# Substitutions in a nanobody against a HicB-like antitoxin

The nanobody covered a surface of strands, neighboring loops and part of a helix on its target, a HicB-like antitoxin domain-containing protein from Pasteurellaceae. The strands presented aromatic and aliphatic side chains, while the loops carried several charges.

Target sequence: MRYYPATLEQVEENGKPYYIGTLQFSDNSNAIVQADTGSEAITELESALIGAVEFAFKDDDPFPEPTSPKKGDILVLMPTLVEAKVLIHNERIKRKLSKTELGKLAGFTPAEMQRLLNPWYKSGIDKLDKLSQALNQMLKLALK

Starting nanobody: EVQLVESGGGLVQAGGSLRLSCVASGITVEISMLAWYRQPPGNERDWVATIHLDDLLYADSVKGRFTVSRDNAKNTLYLQMNSLEPEDTATYYCWDQKNVIWGQGTLVTVSS

Here is the predicted structure of the unmutated complex.
């Protein structure tokens, strides 16, 4: 699993607290979120992480591994489905395959590939397994 | 309602060991993302360790000396602290990330 470091700061204005979250990657990309509660801020940080993955997928850039946490950081979990798609995407980029080429190898249309490589779309595990096998890789799952 | 209660803090000599406990209610420790933080006197809270499922993450300053574990039957999180140094002196807090809940803390003092 992948855990990305972030900061969570409580700020008070006029007796009302709110939260500012900052998600950081190993590159120069930052996402800043604001919410009324800490739980909402963490939810927004998780959404910001998925949004950053979406940008990397659209730009055909590999999505980076998390950096080491610093003092005071919290950890933002990458959702399992998103991580699977990141692993597949990064391997596709490493092998210099287009989305269409990978789709042909795995037996998927371009429309299906667009959904499978969309980090927001809730894809079936069977389809992600087919993509991994087409890359000569294997997804490993564990219940903990 | 989520509640975290730390215990096991105290005075220990440098080089000694101590085990902290965090008893949880309102959440299931086995599946929760839980962490230990510490706040040295006059300083901000620092991340110490995180446990989520069977993933264990440690701050560089405690790697090899501290171990996180849990007892699912007791719904309890542990921090085993070995080779303690005066710099480990702090109030130690248990954290539940999903609900953003802190325990009240347990003081650890490491004397030279």
């Amino acid at each position: 699993m992948r855990y990305y470091p972030a900061t969570l700061e409580q700020v008070e204005e006029n007796g009302k607290p709110y939260y500012i979250g900052t998600l950081q990657f190993s590159d120069n990309s930052n996402a800043i979120v604001q919410a009324d509660t800490g739980s909402e801020a963490i939810t927004e940080l998780e959404s910001a992480l998925i949004g950053a993955v979406e940008f990397a997928f659209k730009d055909d850039d590999p999505f980076p591994e998390p950096t080491s946490p610093k003092k005071g950081d919290i950890l933002v979990l990458m959702p399992t489905l998103v991580e699977a798609k990141v692993l597949i995407h990064n391997e596709r980029i490493k092998r210099k395959l287009s989305k269409t080429e990978l789709g042909k190898l795995a037996g998927f249309t371009p429309a299906e590939m667009q959904r499978l490589l969309n980090p927001w779309y809730k894809s079936g595990i069977d389809k992600l397994d087919k993509l991994s096998q087409a890359l000569n890789q294997m997804l490993k799952l564990a219940l903990k | 309602e989520v509640q975290l209660v730390e215990s096991g803090g105290g005075l220990v000599q440098a080089g000694g060991s101590l085990r902290l406990s965090c008893v949880a209610s309102g959440i299931t420790v086995e599946i929760s993302m839980l962490a230990w933080y510490r706040q040295p006197p006059g300083n901000e809270r620092d991340w110490v360790a995180t446990i989520h499922l069977d993933d264990l993450l440690y701050a560089d300053s405690v790697k090899g000396r501290f171990t996180v574990s849990r007892d699912n039957a007791k719904n309890t999180l542990y921090l085993q602290m070995n080779s303690l140094e005066p710099e480990d002196t702090a109030t130690y807090y248990c954290w539940d990330q999903k609900n953003v809940i802190w325990g009240q803390g347990t003081l650890v003092t490491v004397s030279s």

All structures and effects described here were computed, and none was confirmed by experiment. Residues are numbered sequentially along each chain, without an antibody numbering scheme. Each variant was compared with its parent sequence, the best design up to that point.

## L57T and N99Y

Binder L57 in CDR2 rested against target Y3, while N99 in CDR3 only grazed target S39. Replacing both was predicted to destabilize the complex greatly, and no reliable pose emerged. Threonine may have covered the tyrosine ring poorly, but the two effects could not be separated.

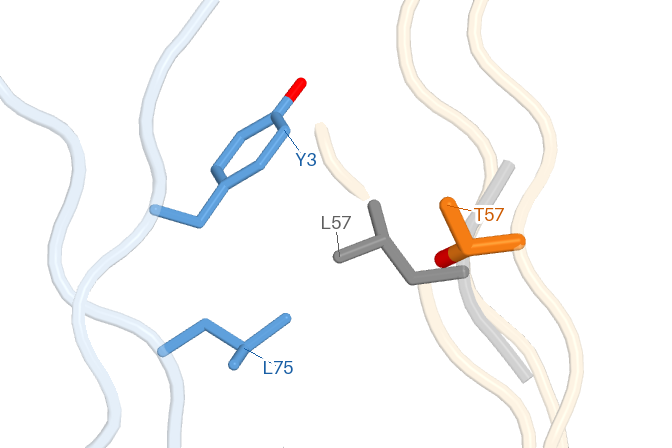
L57T near target Y3 and L75, with the old side chain gray, the new one orange and target residues blue. Only one of the repeated predictions is pictured each time, with dashes for its possible hydrogen bonds; a bond that most other predictions lack is treated as absent in the text.

## Q97V

In CDR3, Q97 contacted target I42 and hydrogen-bonded to the backbone of target L75. Valine strongly destabilized the predicted complex, leaving its arrangement uncertain. Its short, nonpolar side chain cannot form a hydrogen bond, which suggested that glutamine's reach and amide mattered.

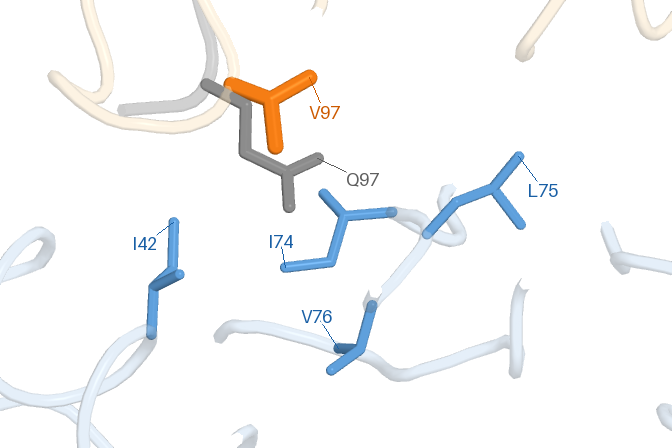
Q97V beside target I42, I74, L75 and V76.

## L53Q and D55Y

Within CDR2, L53 touched target M1 and K144. D55 lay against target Y3, hydrogen-bonded to it, and formed a salt bridge with K144. Severe destabilization was predicted for the pair, and the nanobody could not be placed reliably. Losing aspartate's polar contacts or leucine's packing could have been responsible.

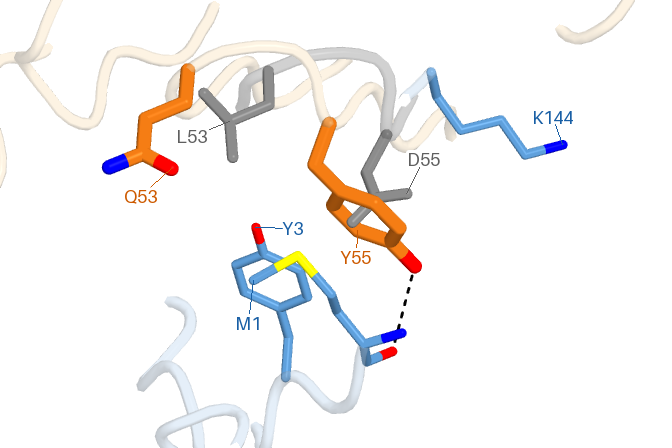
D55Y and L53Q with target M1, Y3 and K144.

## L57I and N99F

These substitutions replaced binder L57, on target Y3, and N99, at the fringe of target S39. Predicted stability was essentially unchanged, and the parent sequence was retained. I57 reached target Y3 and L75, whereas F99 still only brushed S39. Binder W95 gained target I74, but W47, L53 and V100 lost some packing, so gains and losses may have canceled.

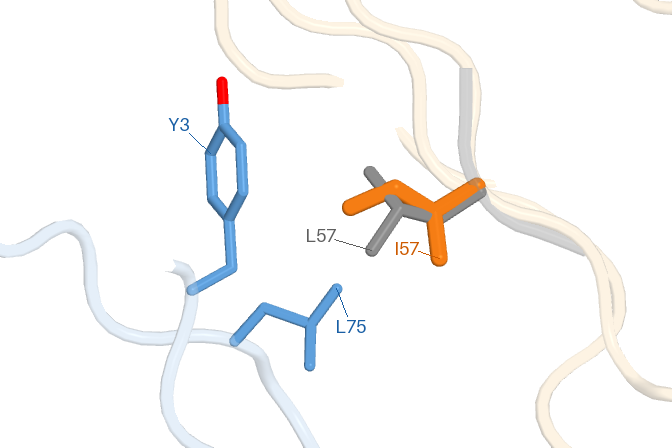
L57I next to target Y3 and L75.

## K98N

K98 in CDR3 hydrogen-bonded through its backbone to target S39. Asparagine left the modelled complex about as stable as before and was not kept. N98 made only marginal contact with S39, while binder R45 gained a backbone hydrogen bond with target G72. The lysine's charge appeared dispensable.

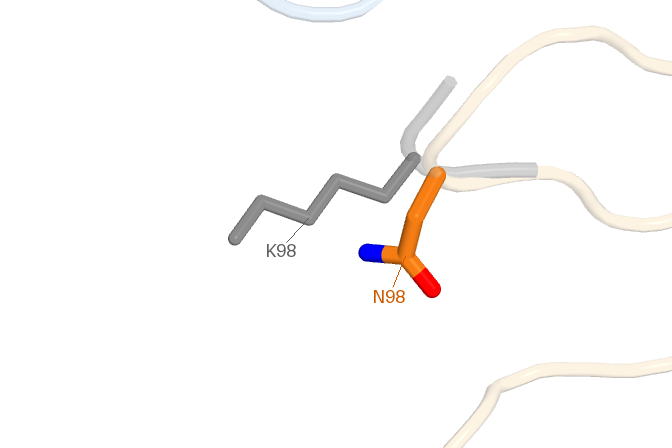
K98N, with no target residue close enough to draw.

## D55F

Phenylalanine replaced binder D55, the polar partner of target Y3 and K144. This alone was predicted to destabilize the complex sharply, with no dependable pose. The ring could supply neither the hydrogen bond nor the charge, and may also have crowded the site.

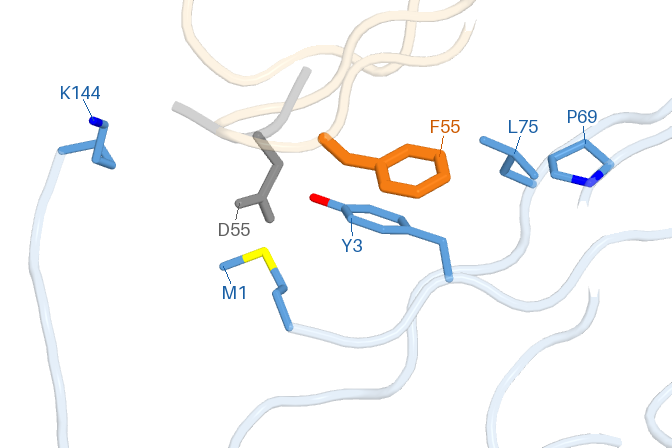
D55F among target M1, Y3, P69, L75 and K144.

## H52I and Q97E

H52 in CDR2 packed against and hydrogen-bonded to target Y3, while Q97 engaged target I42 and the L75 backbone. The variant was computed to be far less stable in complex, and its contacts were unresolved. Glutamate keeps glutamine's length but lacks its hydrogen-bond donor, a plausible cost, although H52I may have contributed.

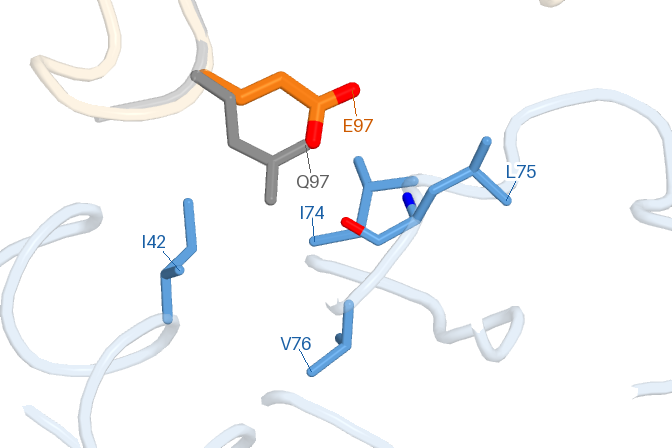
Q97E laid onto the earlier design's pose, near target I42, I74, L75 and V76.

## M33V and Q97A

M33 in CDR1 spanned target Y3 and L75, and Q97 reached target I42 and the L75 backbone. Shortening both was predicted to destabilize the complex heavily, and no trustworthy pose remained. Removing the glutamine amide might have sufficed, so the effect of M33V stayed unknown.

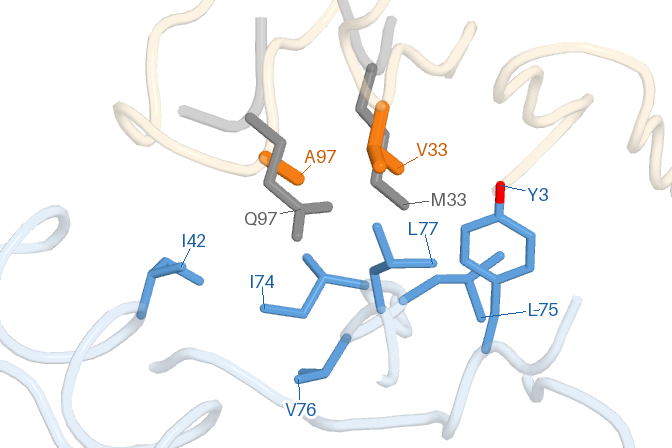
M33V and Q97A with target Y3, I42, I74, L75, V76 and L77.

## T50I and W95R

T50 in CDR2 sat against target L75, and W95 in CDR3 lightly touched target I42 and I74. The prediction was a large destabilization without a well-defined pose. Arginine may have been unwelcome beside the isoleucines, or the larger residue at position 50 may have crowded L75.

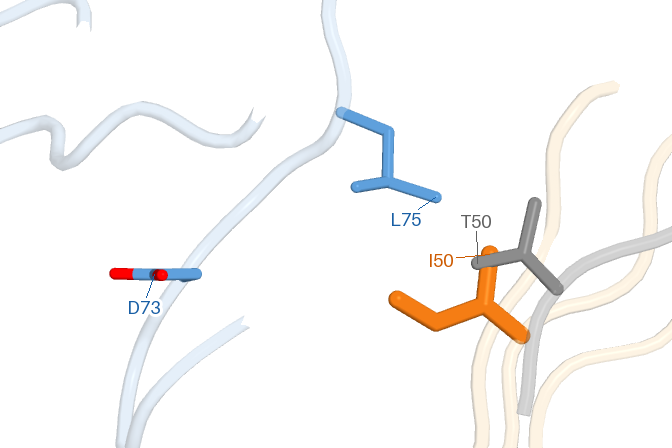
T50I near target D73 and L75.

## H52Y and D54S

In CDR2, H52 hydrogen-bonded to target Y3, and D54 leaned on target K144. Together the substitutions were predicted to stabilize the complex, and this variant became the parent sequence.

Y52 now packed against target L77, while S54 kept the K144 contact and added a hydrogen bond to its backbone. Elsewhere, binder R45 bonded to the target G72 backbone, D55 reached target M1, and V100 reached target L8. The salt bridge from binder D46 to target K71 disappeared, as did packing of T50 on target L75 and L53 on M1. An aromatic ring against leucine and a small hydroxyl near backbone both offered plausible gains, but neither was tested alone.

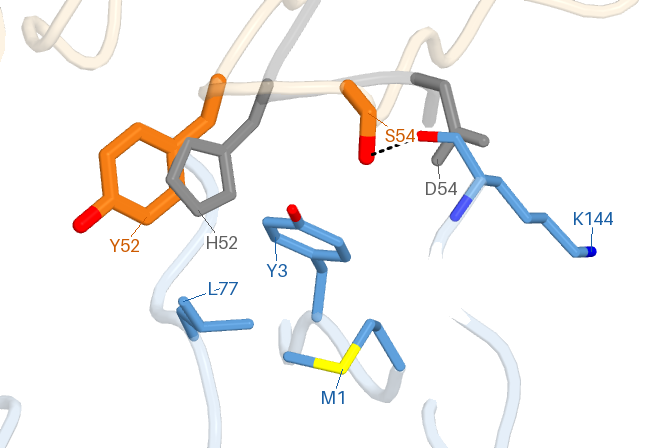
H52Y and D54S with target M1, Y3, L77 and K144.

## L57E

Glutamate took the place of binder L57, which lay on target Y3. It was predicted to destabilize the complex. E57 still touched Y3, and binder D46 regained its salt bridge with target K71, but a carboxylate probably suited the aromatic ring less well than leucine had.

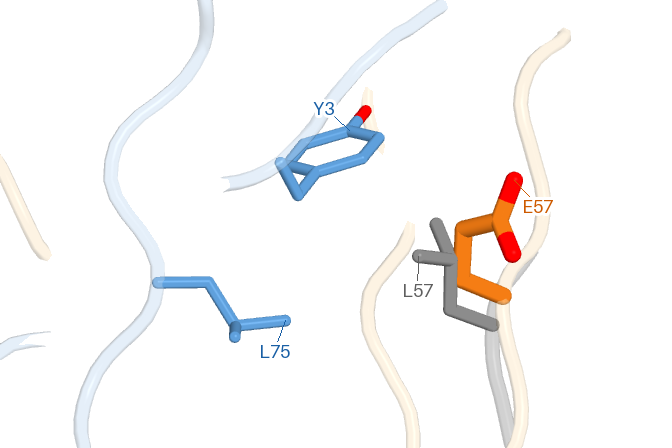
L57E beside target Y3 and L75.

## V100I

V100 in CDR3 nestled against target L8, G38 and I42. Lengthening it to isoleucine destabilized the modelled complex. I100 retained only G38, although binder T50 recovered target L75. The larger side chain may have fitted poorly against the helix.

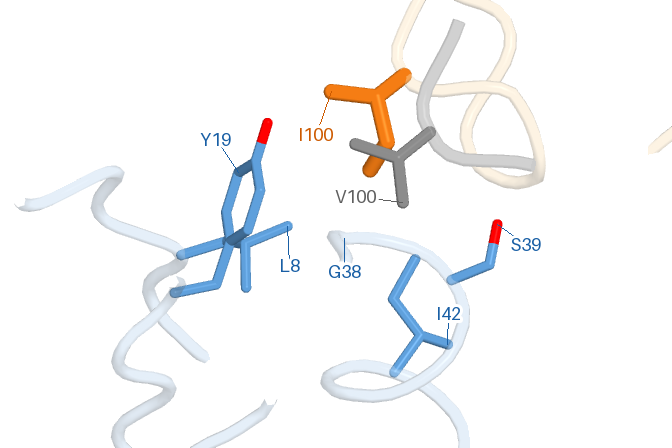
V100I among target L8, Y19, G38, S39 and I42.

## D55G

In this parent sequence, binder D55 contacted target M1 and Y3 and hydrogen-bonded to Y3. Glycine brought a large predicted loss of stability and no credible pose. Because glycine adds no bulk, crowding alone could not explain this position's sensitivity, pointing instead to the aspartate's own interactions.

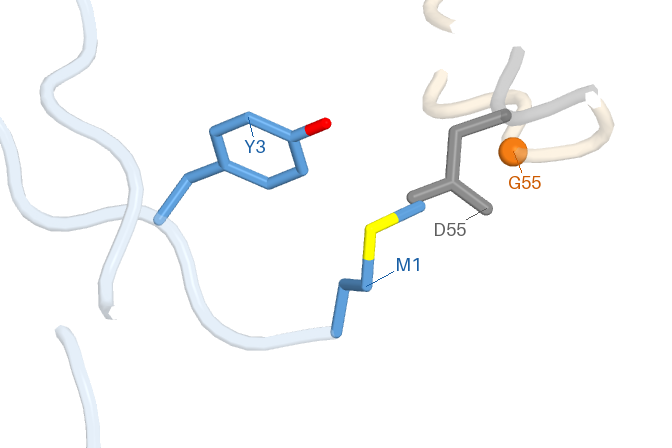
D55G near target M1 and Y3.

## L57F and Q97Y

Aromatic residues replaced binder L57, against target Y3, and Q97, against target I42 and the L75 backbone. The complex was predicted to be greatly destabilized, with its geometry undetermined. Tyrosine probably could not reproduce glutamine's backbone bond, though the role of L57F was not isolated.

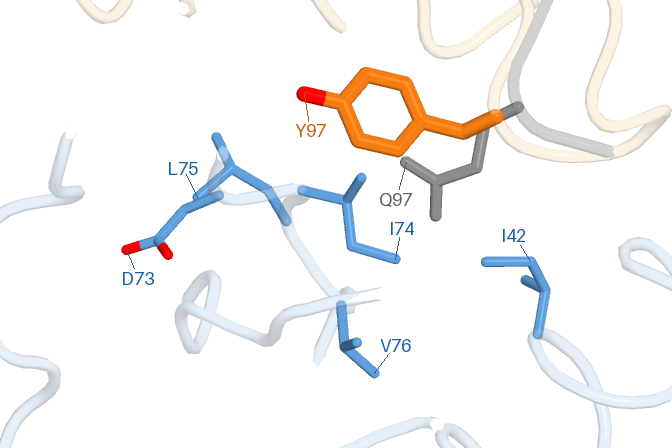
Q97Y with target I42, D73, I74, L75 and V76.

## L34T

L34 in CDR1 made no persistent contact with the target. Threonine was predicted to stabilize the complex and was carried forward. T34 also lacked a steady partner on the target, so the contacts did not explain the gain.

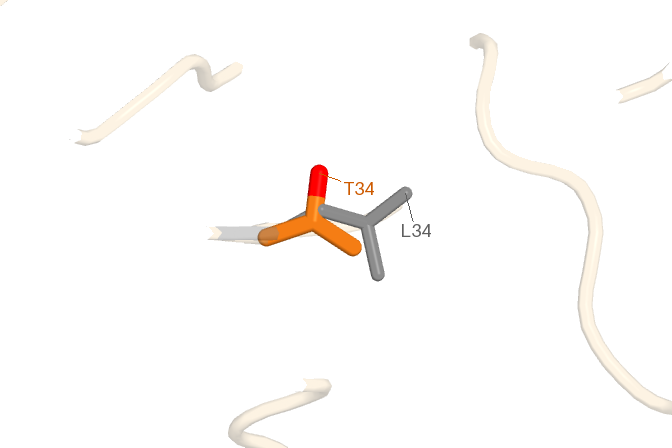
L34T, with no target residue within drawing range.

## V29I and I31N

Neither V29 nor I31 in CDR1 touched the target consistently. Substituting both stabilized the predicted complex, and both changes joined the parent sequence. The new residues likewise made no steady contact. Binder Y37 gained target G72 and T50 regained target L75, while D46 lost target K71 and V100 lost target L8 and I42. An indirect shift in the nanobody's seating was possible, but could not be assigned to either substitution.

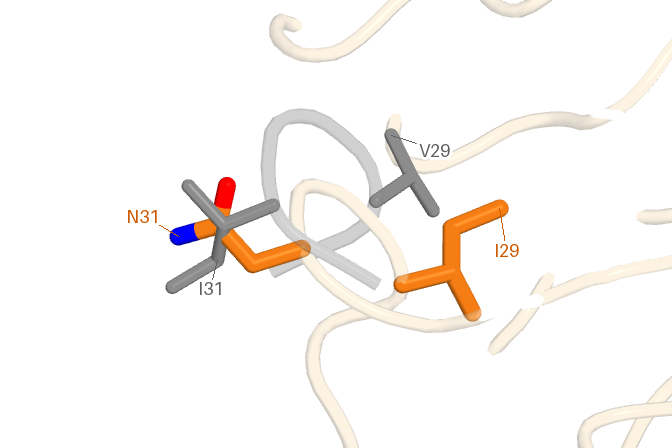
V29I and I31N, with no target residue near enough to show.

## D55I

Binder D55 still rested on target Y3 and hydrogen-bonded to it. With isoleucine, the complex was predicted to be far less stable, and no pose could be trusted. Like phenylalanine and glycine, isoleucine lacks a polar side chain, consistent with a need for that hydrogen bond.

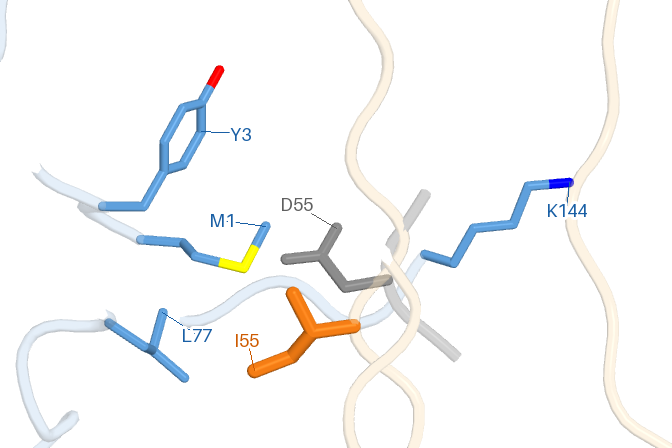
D55I beside target M1, Y3, L77 and K144.

## L57I and Q97I

Binder L57 touched target Y3, while Q97 now packed against target I42 and I74 and kept its bond to the L75 backbone. The two isoleucines were predicted to destabilize the complex severely, leaving the interface undefined. L57I had been tolerated alongside N99F, making Q97I the likelier cause.

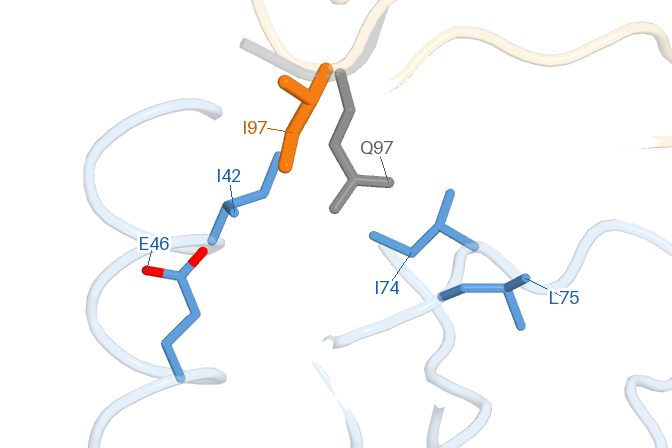
Q97I laid onto the earlier design's pose, near target I42, E46, I74 and L75.

## The design with V29I, I31N, L34T, H52Y and D54S

The best design carried these five substitutions. It was predicted to form a far more stable complex than the starting nanobody, with moderate confidence in the modelled interface.

Final sequence: EVQLVESGGGLVQAGGSLRLSCVASGITIENSMTAWYRQPPGNERDWVATIYLSDLLYADSVKGRFTVSRDNAKNTLYLQMNSLEPEDTATYYCWDQKNVIWGQGTLVTVSS

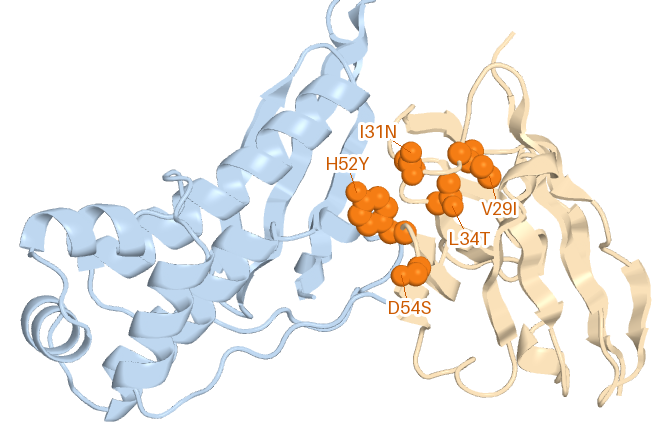
The final complex, with the target pale blue, the binder pale orange and the substituted side chains as orange spheres.

The predictions most clearly favored keeping two polar binder residues: aspartate at 55, hydrogen-bonded to target Y3, and glutamine at 97, lying against target I42 and I74 and bonded to the L75 backbone. Binder M33, W47, T50, L57 and W95 covered the hydrophobic strand surface around target Y3, I74 and L75. Framework Y37 and R45 bonded to the backbone of target D73 and G72, respectively.

The predictions also favored tyrosine at 52, against target L77, together with serine at 54, at target K144, as well as the CDR1 substitutions outside the interface. They supported an aliphatic side chain at 57 and a compact valine at 100. They argued against a negative charge at 57, extra bulk at 100, T50I combined with W95R and, above all, replacing D55 or Q97.